Nanobody variants against a bacterial FeoA-like protein

A proline in a loop near the N-terminus marks the site on this target, a bacterial ferrous iron transporter FeoA-like domain-containing protein. A second loop adds a histidine and an arginine. Nothing here is measured in a lab: every structure and outcome is a computed prediction.

Target sequence: MTNLSEIPVGIHARVVEIGGERSFRRRLMEMGLLPGTIIRVIRHARVGGLVQLEVRGCHLSLRHSEARALTLQPA

Starting nanobody: QVQLQESGGGLVQPGGSLRLSCAASGFTFSDKNMFWVRQAPEKGLEWVSTISAGKTTTYYKESVKGRFTVSRDNAKNTLYLQMNSLKPEDAAQYYCATNSDDDEGIDQLYRGQGTQVTVSS

Computed backbone of the complex, before any changes:
Amino acid sequence: MTNLSEIPVGIHARVVEIGGERSFRRRLMEMGLLPGTIIRVIRHARVGGLVQLEVRGCHLSLRHSEARALTLQPA
Amino acid sequence: QVQLQESGGGLVQPGGSLRLSCAASGFTFSDKNMFWVRQAPEKGLEWVSTISAGKTTTYYKESVKGRFTVSRDNAKNTLYLQMNSLKPEDAAQYYCATNSDDDEGIDQLYRGQGTQVTVSS
């Protein structure tokens, strides 16, 4: 249970839960974001920007609103 | 600009204690969540603890829960880590850190030069 500001940029974190609407959750799961997945926040644009994640060596971009639906635990 | 300076490291025996300090400047310390992170030789940077800006929430890496206590004194712009019952696996360079945006509005991890913690007989 942690929002992005409580996780150091560049460290690994585990996805605990994915919130939001069912279609959004399905889209993230199809992109490989599942509970238990290890990710790393690579870039976090503070205003109007995107959150870039690394998942299994690949990069994935989410809007801030989308990223807030992720419950993370630093690993 | 963000400046962080760690101190208080040293050599201790297993089971010993150390208290790390971090002097902060160049930003509004009381507004920022603060982290302790560490790095052992040939290993990546590892998260140890987080303390919220409001001091109401602390988080710990599972392996240090019950042994380490993070705290802060916002009046002194100082972050602390009390480390008890130290184990050889805790030996590392310890860094005080925070996320802060650069001139382009992108959050980055800022840390000091670190302080060495060595645990040996």

Residues are numbered sequentially along each chain, without an antibody scheme. Each round edits the incumbent, the best design so far, and only improvements carry forward.

Round 1 changes Asn99 to Ser and Ser100 to Ile in the binder's CDR3. The variant seems, as modelled, to bind far less strongly than the starting design. Asn99 hydrogen-bonds to the backbone of target Ile7 and Val9 and lies against Pro8, while Ser100 has no lasting contact. Serine may be too short for those bonds, but the variant cannot be placed reliably and the edits are not separated.

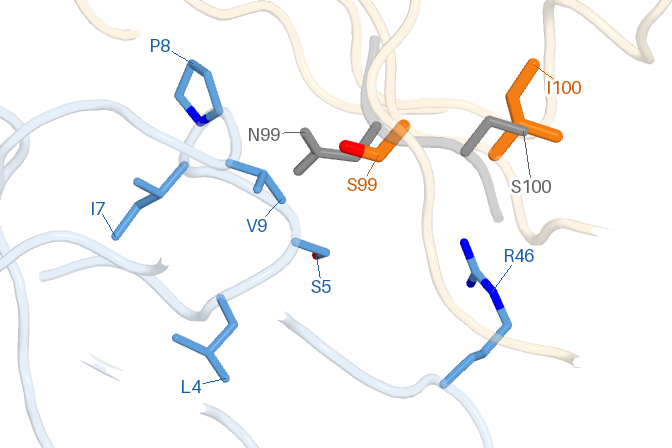
Asn99 to Ser and Ser100 to Ile are overlaid on the earlier pose near target Ile7, Pro8 and Val9, with old side chains gray, new ones orange and target residues blue. Dashes in these pictures mark polar contacts in a single prediction; only those that persist from model to model count as bonds in the text.

Round 2 changes Asp101 to Trp in CDR3. The model estimates that binding is about unchanged. A salt bridge to target Arg46 gives way to packing across His44, Ala45 and Arg46, so the broad ring plausibly makes up for the lost charge pair.

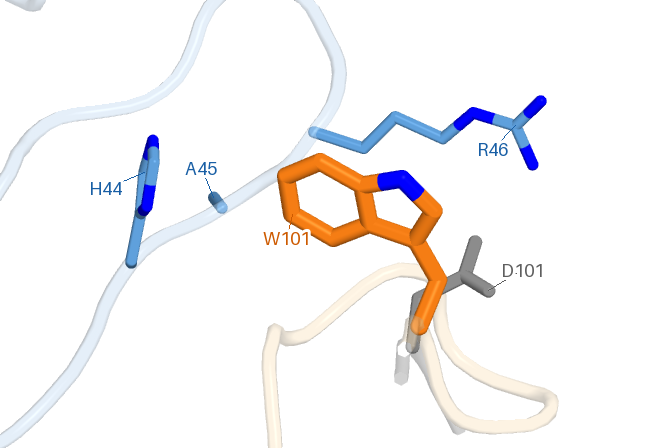
Asp101 to Trp is shown with target His44, Ala45 and Arg46.

Round 3 changes Asp107 to Pro and Gln108 to Glu in CDR3. The pair is expected to weaken the complex greatly. Asp107 bonds to target His44 through both backbone and side chain and forms a salt bridge with Arg46, whereas Gln108 only grazes target Val9. No dependable arrangement emerges for the variant.

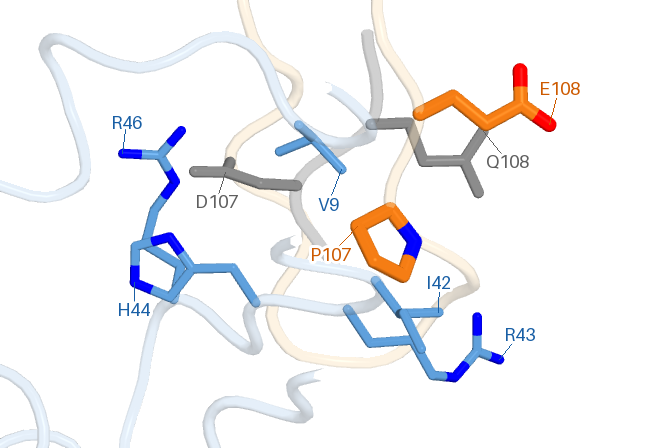
Asp107 to Pro and Gln108 to Glu are overlaid on the earlier pose near target Val9, His44 and Arg46.

Round 4 changes Asp107 to Pro alone. Predicted affinity falls far below the incumbent's, so this edit could account for round 3 by itself. The binding geometry is again uncertain. Proline lacks an amide hydrogen and constrains the chain, which probably disrupts the backbone pairing with target His44.

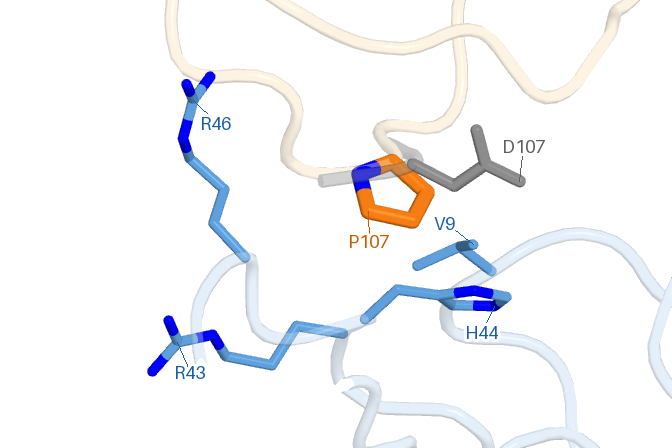
Asp107 to Pro is shown with target His44 and Arg46.

Round 5 changes Asn33 to Gln and Phe35 to His in CDR1, along with Asp101 to Trp. Computed binding comes out much weaker than the incumbent's, with no clear placement. Asn33 hydrogen-bonds to target Ser5, and Phe35 covers target Glu6, Ile7 and Pro8. Since Trp101 alone is tolerated, suspicion falls on the longer amide, the more polar ring or both.

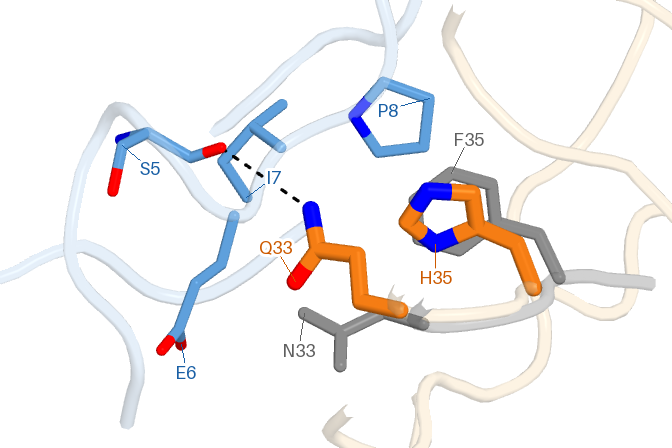
Phe35 to His and Asn33 to Gln are shown with target Ser5 through Pro8.

Round 6 changes Tyr59 to Met in CDR2, Asp101 to Pro and Asp107 to Leu. The predicted call is better, and this becomes the incumbent. Tyr59's contacts with target Met1 and Glu6 give way to Met59 against target Pro74. Both aspartates' salt bridges go, and Pro101 only brushes target Arg46, but Leu107 keeps the backbone bond to target His44 and lies against His44 and Arg46. Binder Leu109 reaches target Val9, while binder Asn33, Phe35 and Thr50 lose some contacts. Nonpolar packing may outweigh the losses, though no single edit can be credited.

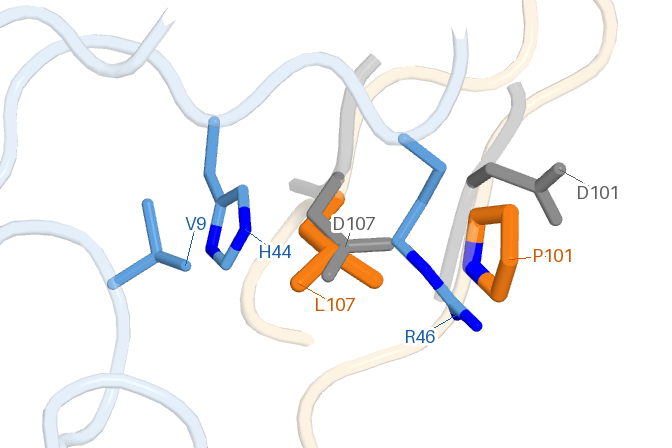
Asp107 to Leu and Asp101 to Pro are shown with target Val9, His44 and Arg46.

Round 7 changes Asn99 to Ile and Leu107 to Glu. The variant appears in prediction to bind far less strongly than the incumbent, and its position is unresolved. Isoleucine's side chain cannot reproduce Asn99's bonds to the target backbone. That is the likelier cause, since the starting design accommodates an acid at 107.

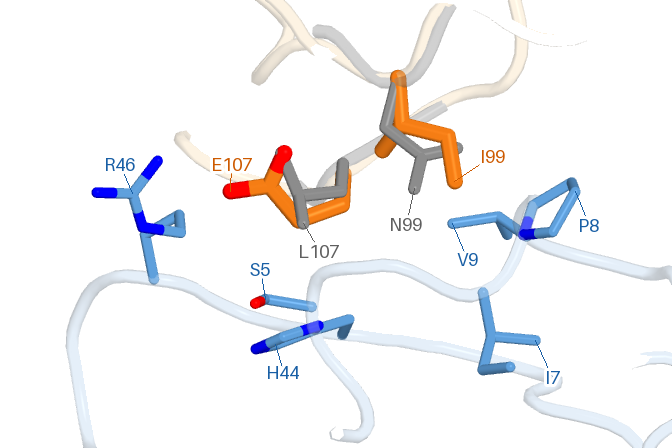
Asn99 to Ile and Leu107 to Glu are overlaid on the earlier pose near target Ile7, Val9 and His44.

Round 8 changes Pro101 to Glu. The model finds essentially no change in binding. Glutamate turns a glancing contact with target Arg46 into a salt bridge. As in round 2, that charge pair seems to offer little advantage, perhaps because water competes for both partners.

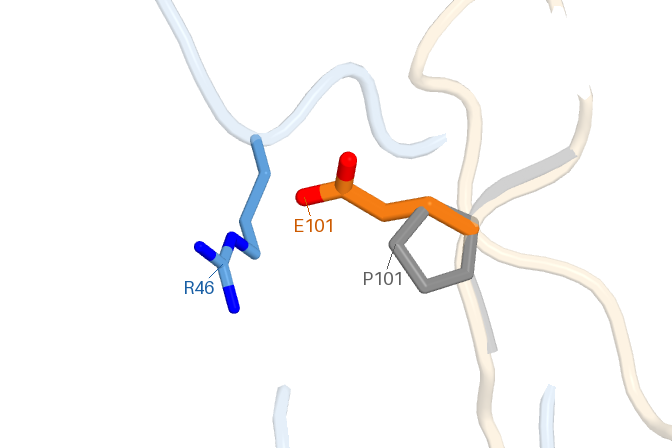
Pro101 to Glu is shown with target Arg46.

Round 9 changes Pro101 to Glu and Leu107 to Thr. The edits are expected to leave the complex about as stable as before. Glu101 again pairs with target Arg46, and Thr107 keeps the backbone pairing with target His44 while adding a side-chain bond to that backbone. Binder Asn33 regains bonds to target Ser5, but binder Gly105 loses its bond to target Arg46, so gains and losses may cancel.

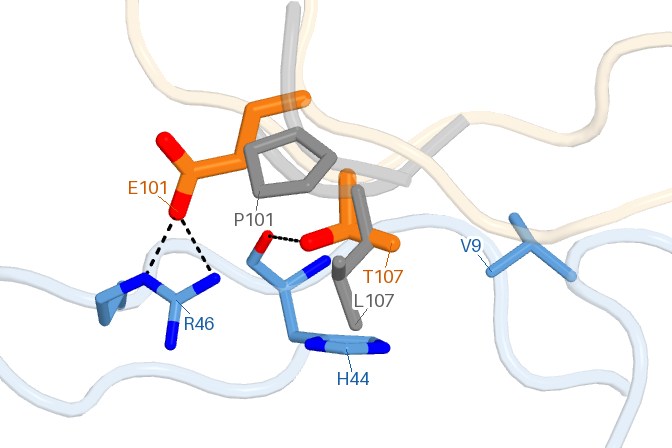
Leu107 to Thr and Pro101 to Glu are shown with target His44 and Arg46.

Round 10 changes Asn33 to Thr. Predicted affinity improves, and the edit carries forward. In the outgoing incumbent Asn33 hardly reaches target Glu6, whereas threonine hydrogen-bonds to it. The short hydroxyl side chain seems better placed for this partner.

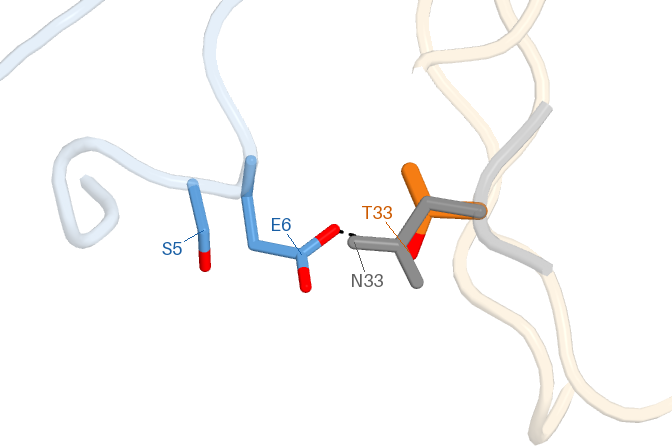
Asn33 to Thr is shown with target Ser5 and Glu6.

Round 11 changes Thr33 to Asp and, in CDR3, Gly105 to Phe and Leu109 to Ile. Modelled binding comes out far weaker than the incumbent's, without a trustworthy structure. Any of the edits could contribute. Aspartate may repel target Glu6, phenylalanine may disturb Gly105's backbone bond to target Arg46, and isoleucine may fit target Pro8 and Val9 less well.

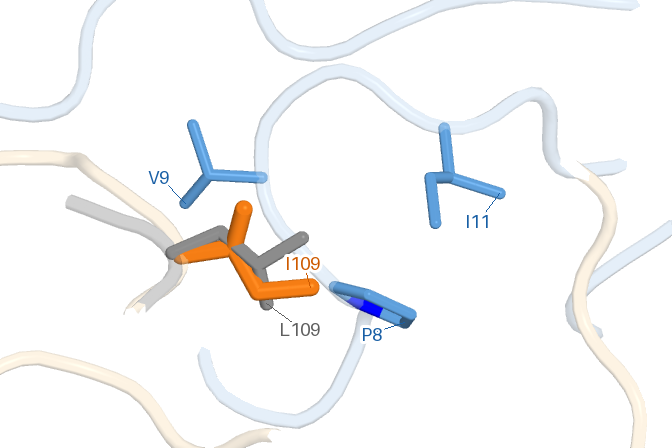
Leu109 to Ile is overlaid on the earlier pose near target Pro8, Val9 and Ile11.

Round 12 changes Asn99 to Val and Leu107 to His. The computed call is far worse, and no convincing fit appears. The incumbent's Asn99 bonds to the backbone of target Ser5, Ile7 and Val9, which valine's side chain cannot do. Histidine may also upset the packing against target His44 and Arg46.

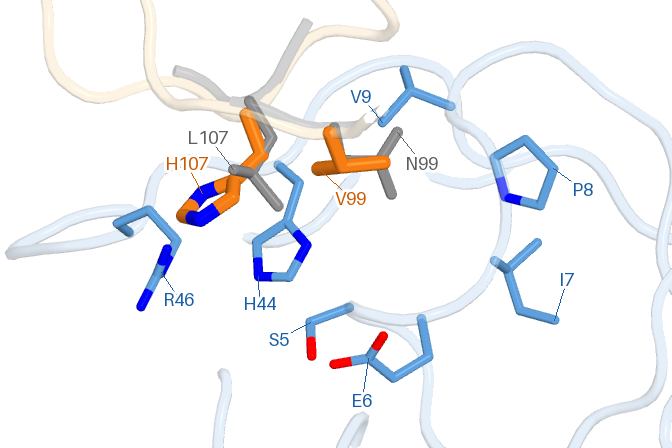
Leu107 to His and Asn99 to Val are overlaid on the earlier pose near target Ser5 through Val9 and His44.

Round 13 changes Asn99 to Pro. The modelled variant seems to bind much less strongly than the incumbent and has no settled placement. This isolates position 99, although proline both removes the amide that holds the target backbone and may reshape CDR3.

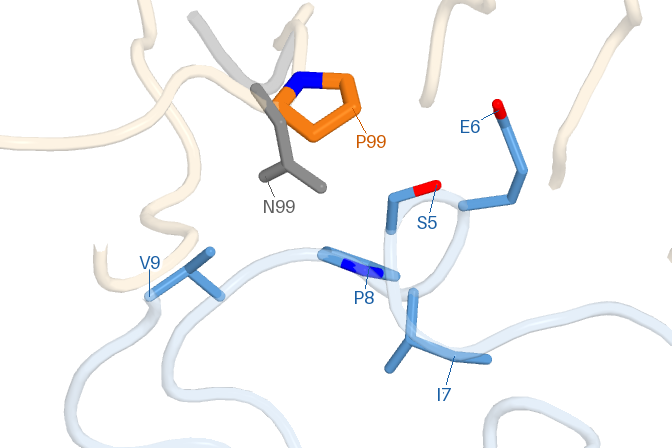
Asn99 to Pro is overlaid on the earlier pose near target Ser5 through Val9.

Round 14 changes Phe35 to Tyr and Leu107 to Lys. The model estimates that binding diminishes. Tyr35 keeps the ring's packing and adds a bond to the backbone of target Glu6, but binder Asn99 loses its bond to target Ser5. Lys107 holds target His44 but no longer packs against Arg46, possibly through charge repulsion. Either edit may be responsible.

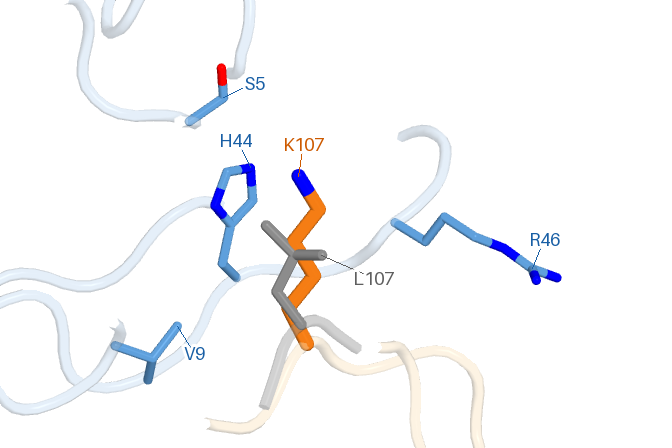
Leu107 to Lys is shown with target His44 and Arg46.

Round 15 changes Asn99 to Phe and Leu107 to Ser. These edits are expected to weaken the complex severely. Without a reliable structure, a reasonable guess is that the ring crowds the target backbone Asn99 bonds to, while serine offers target His44 and Arg46 less surface than leucine.

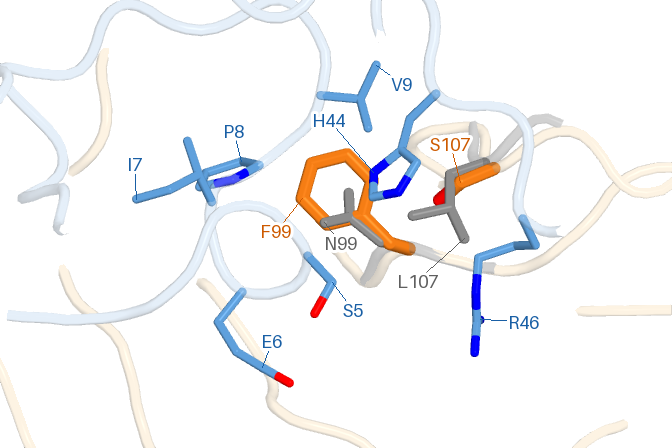
Asn99 to Phe and Leu107 to Ser are overlaid on the earlier pose near target Ser5 through Val9, His44 and Arg46.

Round 16 changes Thr33 to His. Predicted affinity drops below the incumbent's. Histidine rests against target Glu6 without threonine's hydrogen bond, supporting the idea that this bond explains round 10.

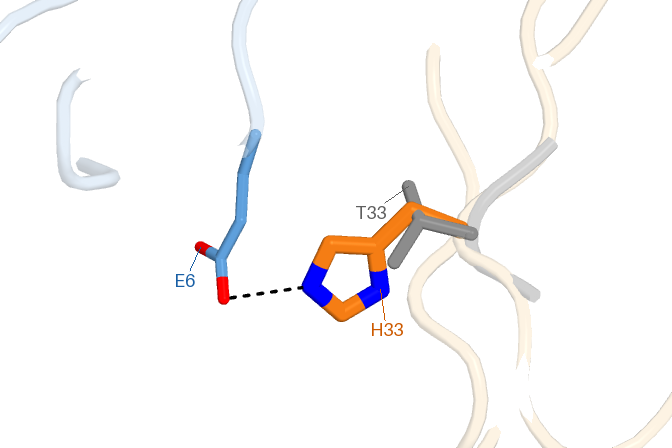
Thr33 to His is shown with target Glu6.

Round 17 changes Thr56 to Asp in CDR2 and Pro101 to Trp. Computed binding comes out stronger than the incumbent's, and both edits carry forward. Where proline only skims target Arg46, tryptophan spans His44, Ala45 and Arg46, and binder Leu107 trades target Arg46 for Val9. Position 56 has no stable contact before or after. The ring is the visible explanation, but it is neutral in round 2's background, and Asp56 may contribute.

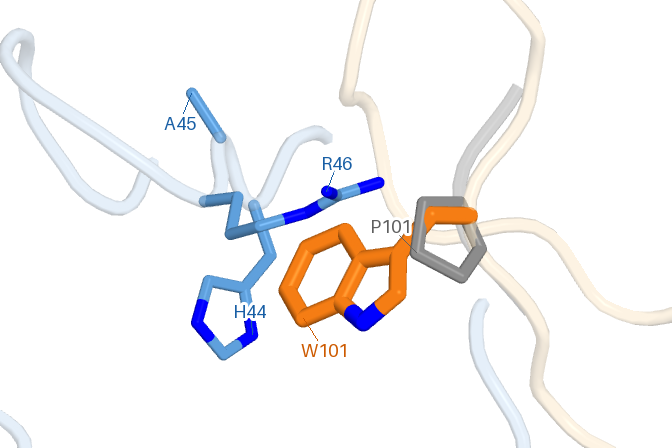
Pro101 to Trp is shown with target His44, Ala45 and Arg46.

Round 18 changes Asn99 to Ile and Leu109 to Met. The predicted call is worse. Ile99 sits against target Glu6 and Pro8 but makes none of asparagine's backbone bonds, and Met109 has only a faint hold on Pro8. Binder Thr33 and Phe35 also lose target Glu6, and binder Trp101 loses target Ala45, suggesting that the disturbance spreads across the interface.

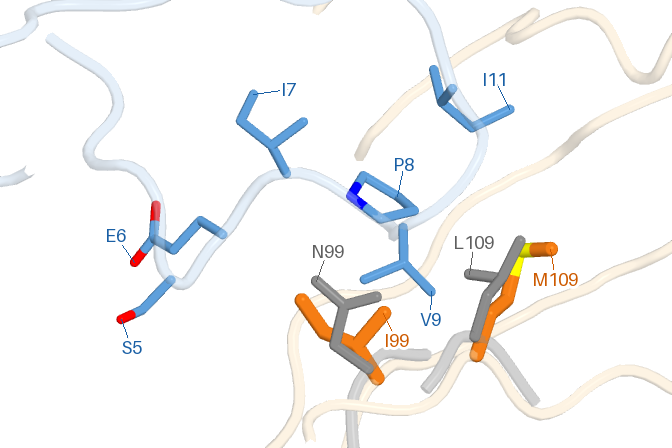
Asn99 to Ile and Leu109 to Met are shown with target Ser5 through Val9 and Ile11.

The best design overall is that of round 17, which differs from the start by carrying Thr33, Asp56, Met59, Trp101 and Leu107. Its interface is confidently modelled, and its predicted binding is far better than the start's.

Final nanobody: QVQLQESGGGLVQPGGSLRLSCAASGFTFSDKTMFWVRQAPEKGLEWVSTISAGKDTTMYKESVKGRFTVSRDNAKNTLYLQMNSLKPEDAAQYYCATNSWDDEGILQLYRGQGTQVTVSS

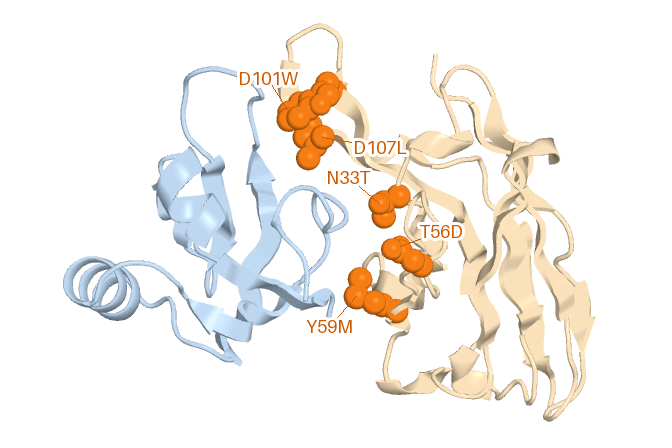
The whole final complex is shown with the target pale blue, the binder pale orange and side chains that differ from the start as orange spheres.

The predictions favor a binder that hydrogen-bonds to the backbone of both target loops and surrounds those bonds with nonpolar packing. At the N-terminal loop, that means the binder's Asn99 amide facing target Ser5, Ile7 and Val9, a small hydroxyl at 33 for target Glu6, and Phe35 and Leu109 against target Pro8. At the second loop, the backbones of binder Gly105 and Leu107 pair with target Arg46 and His44 respectively. Position 107 also accommodates aspartate or threonine, and 101 takes an acid, proline or tryptophan, so a salt bridge to Arg46 appears optional. Around this core, binder Val37 and Leu45 cover target Ile11, binder Trp47 and Met59 cover target Pro74, and binder Ile106 meets target Arg43 and Ala45.

The predictions disfavor every variant tried that replaces Asn99, as well as proline at 107 and histidine at 33. An acid at 33, a more polar ring at 35, bulk at 105 and lysine at 107 also warrant caution, though each appears only alongside other edits.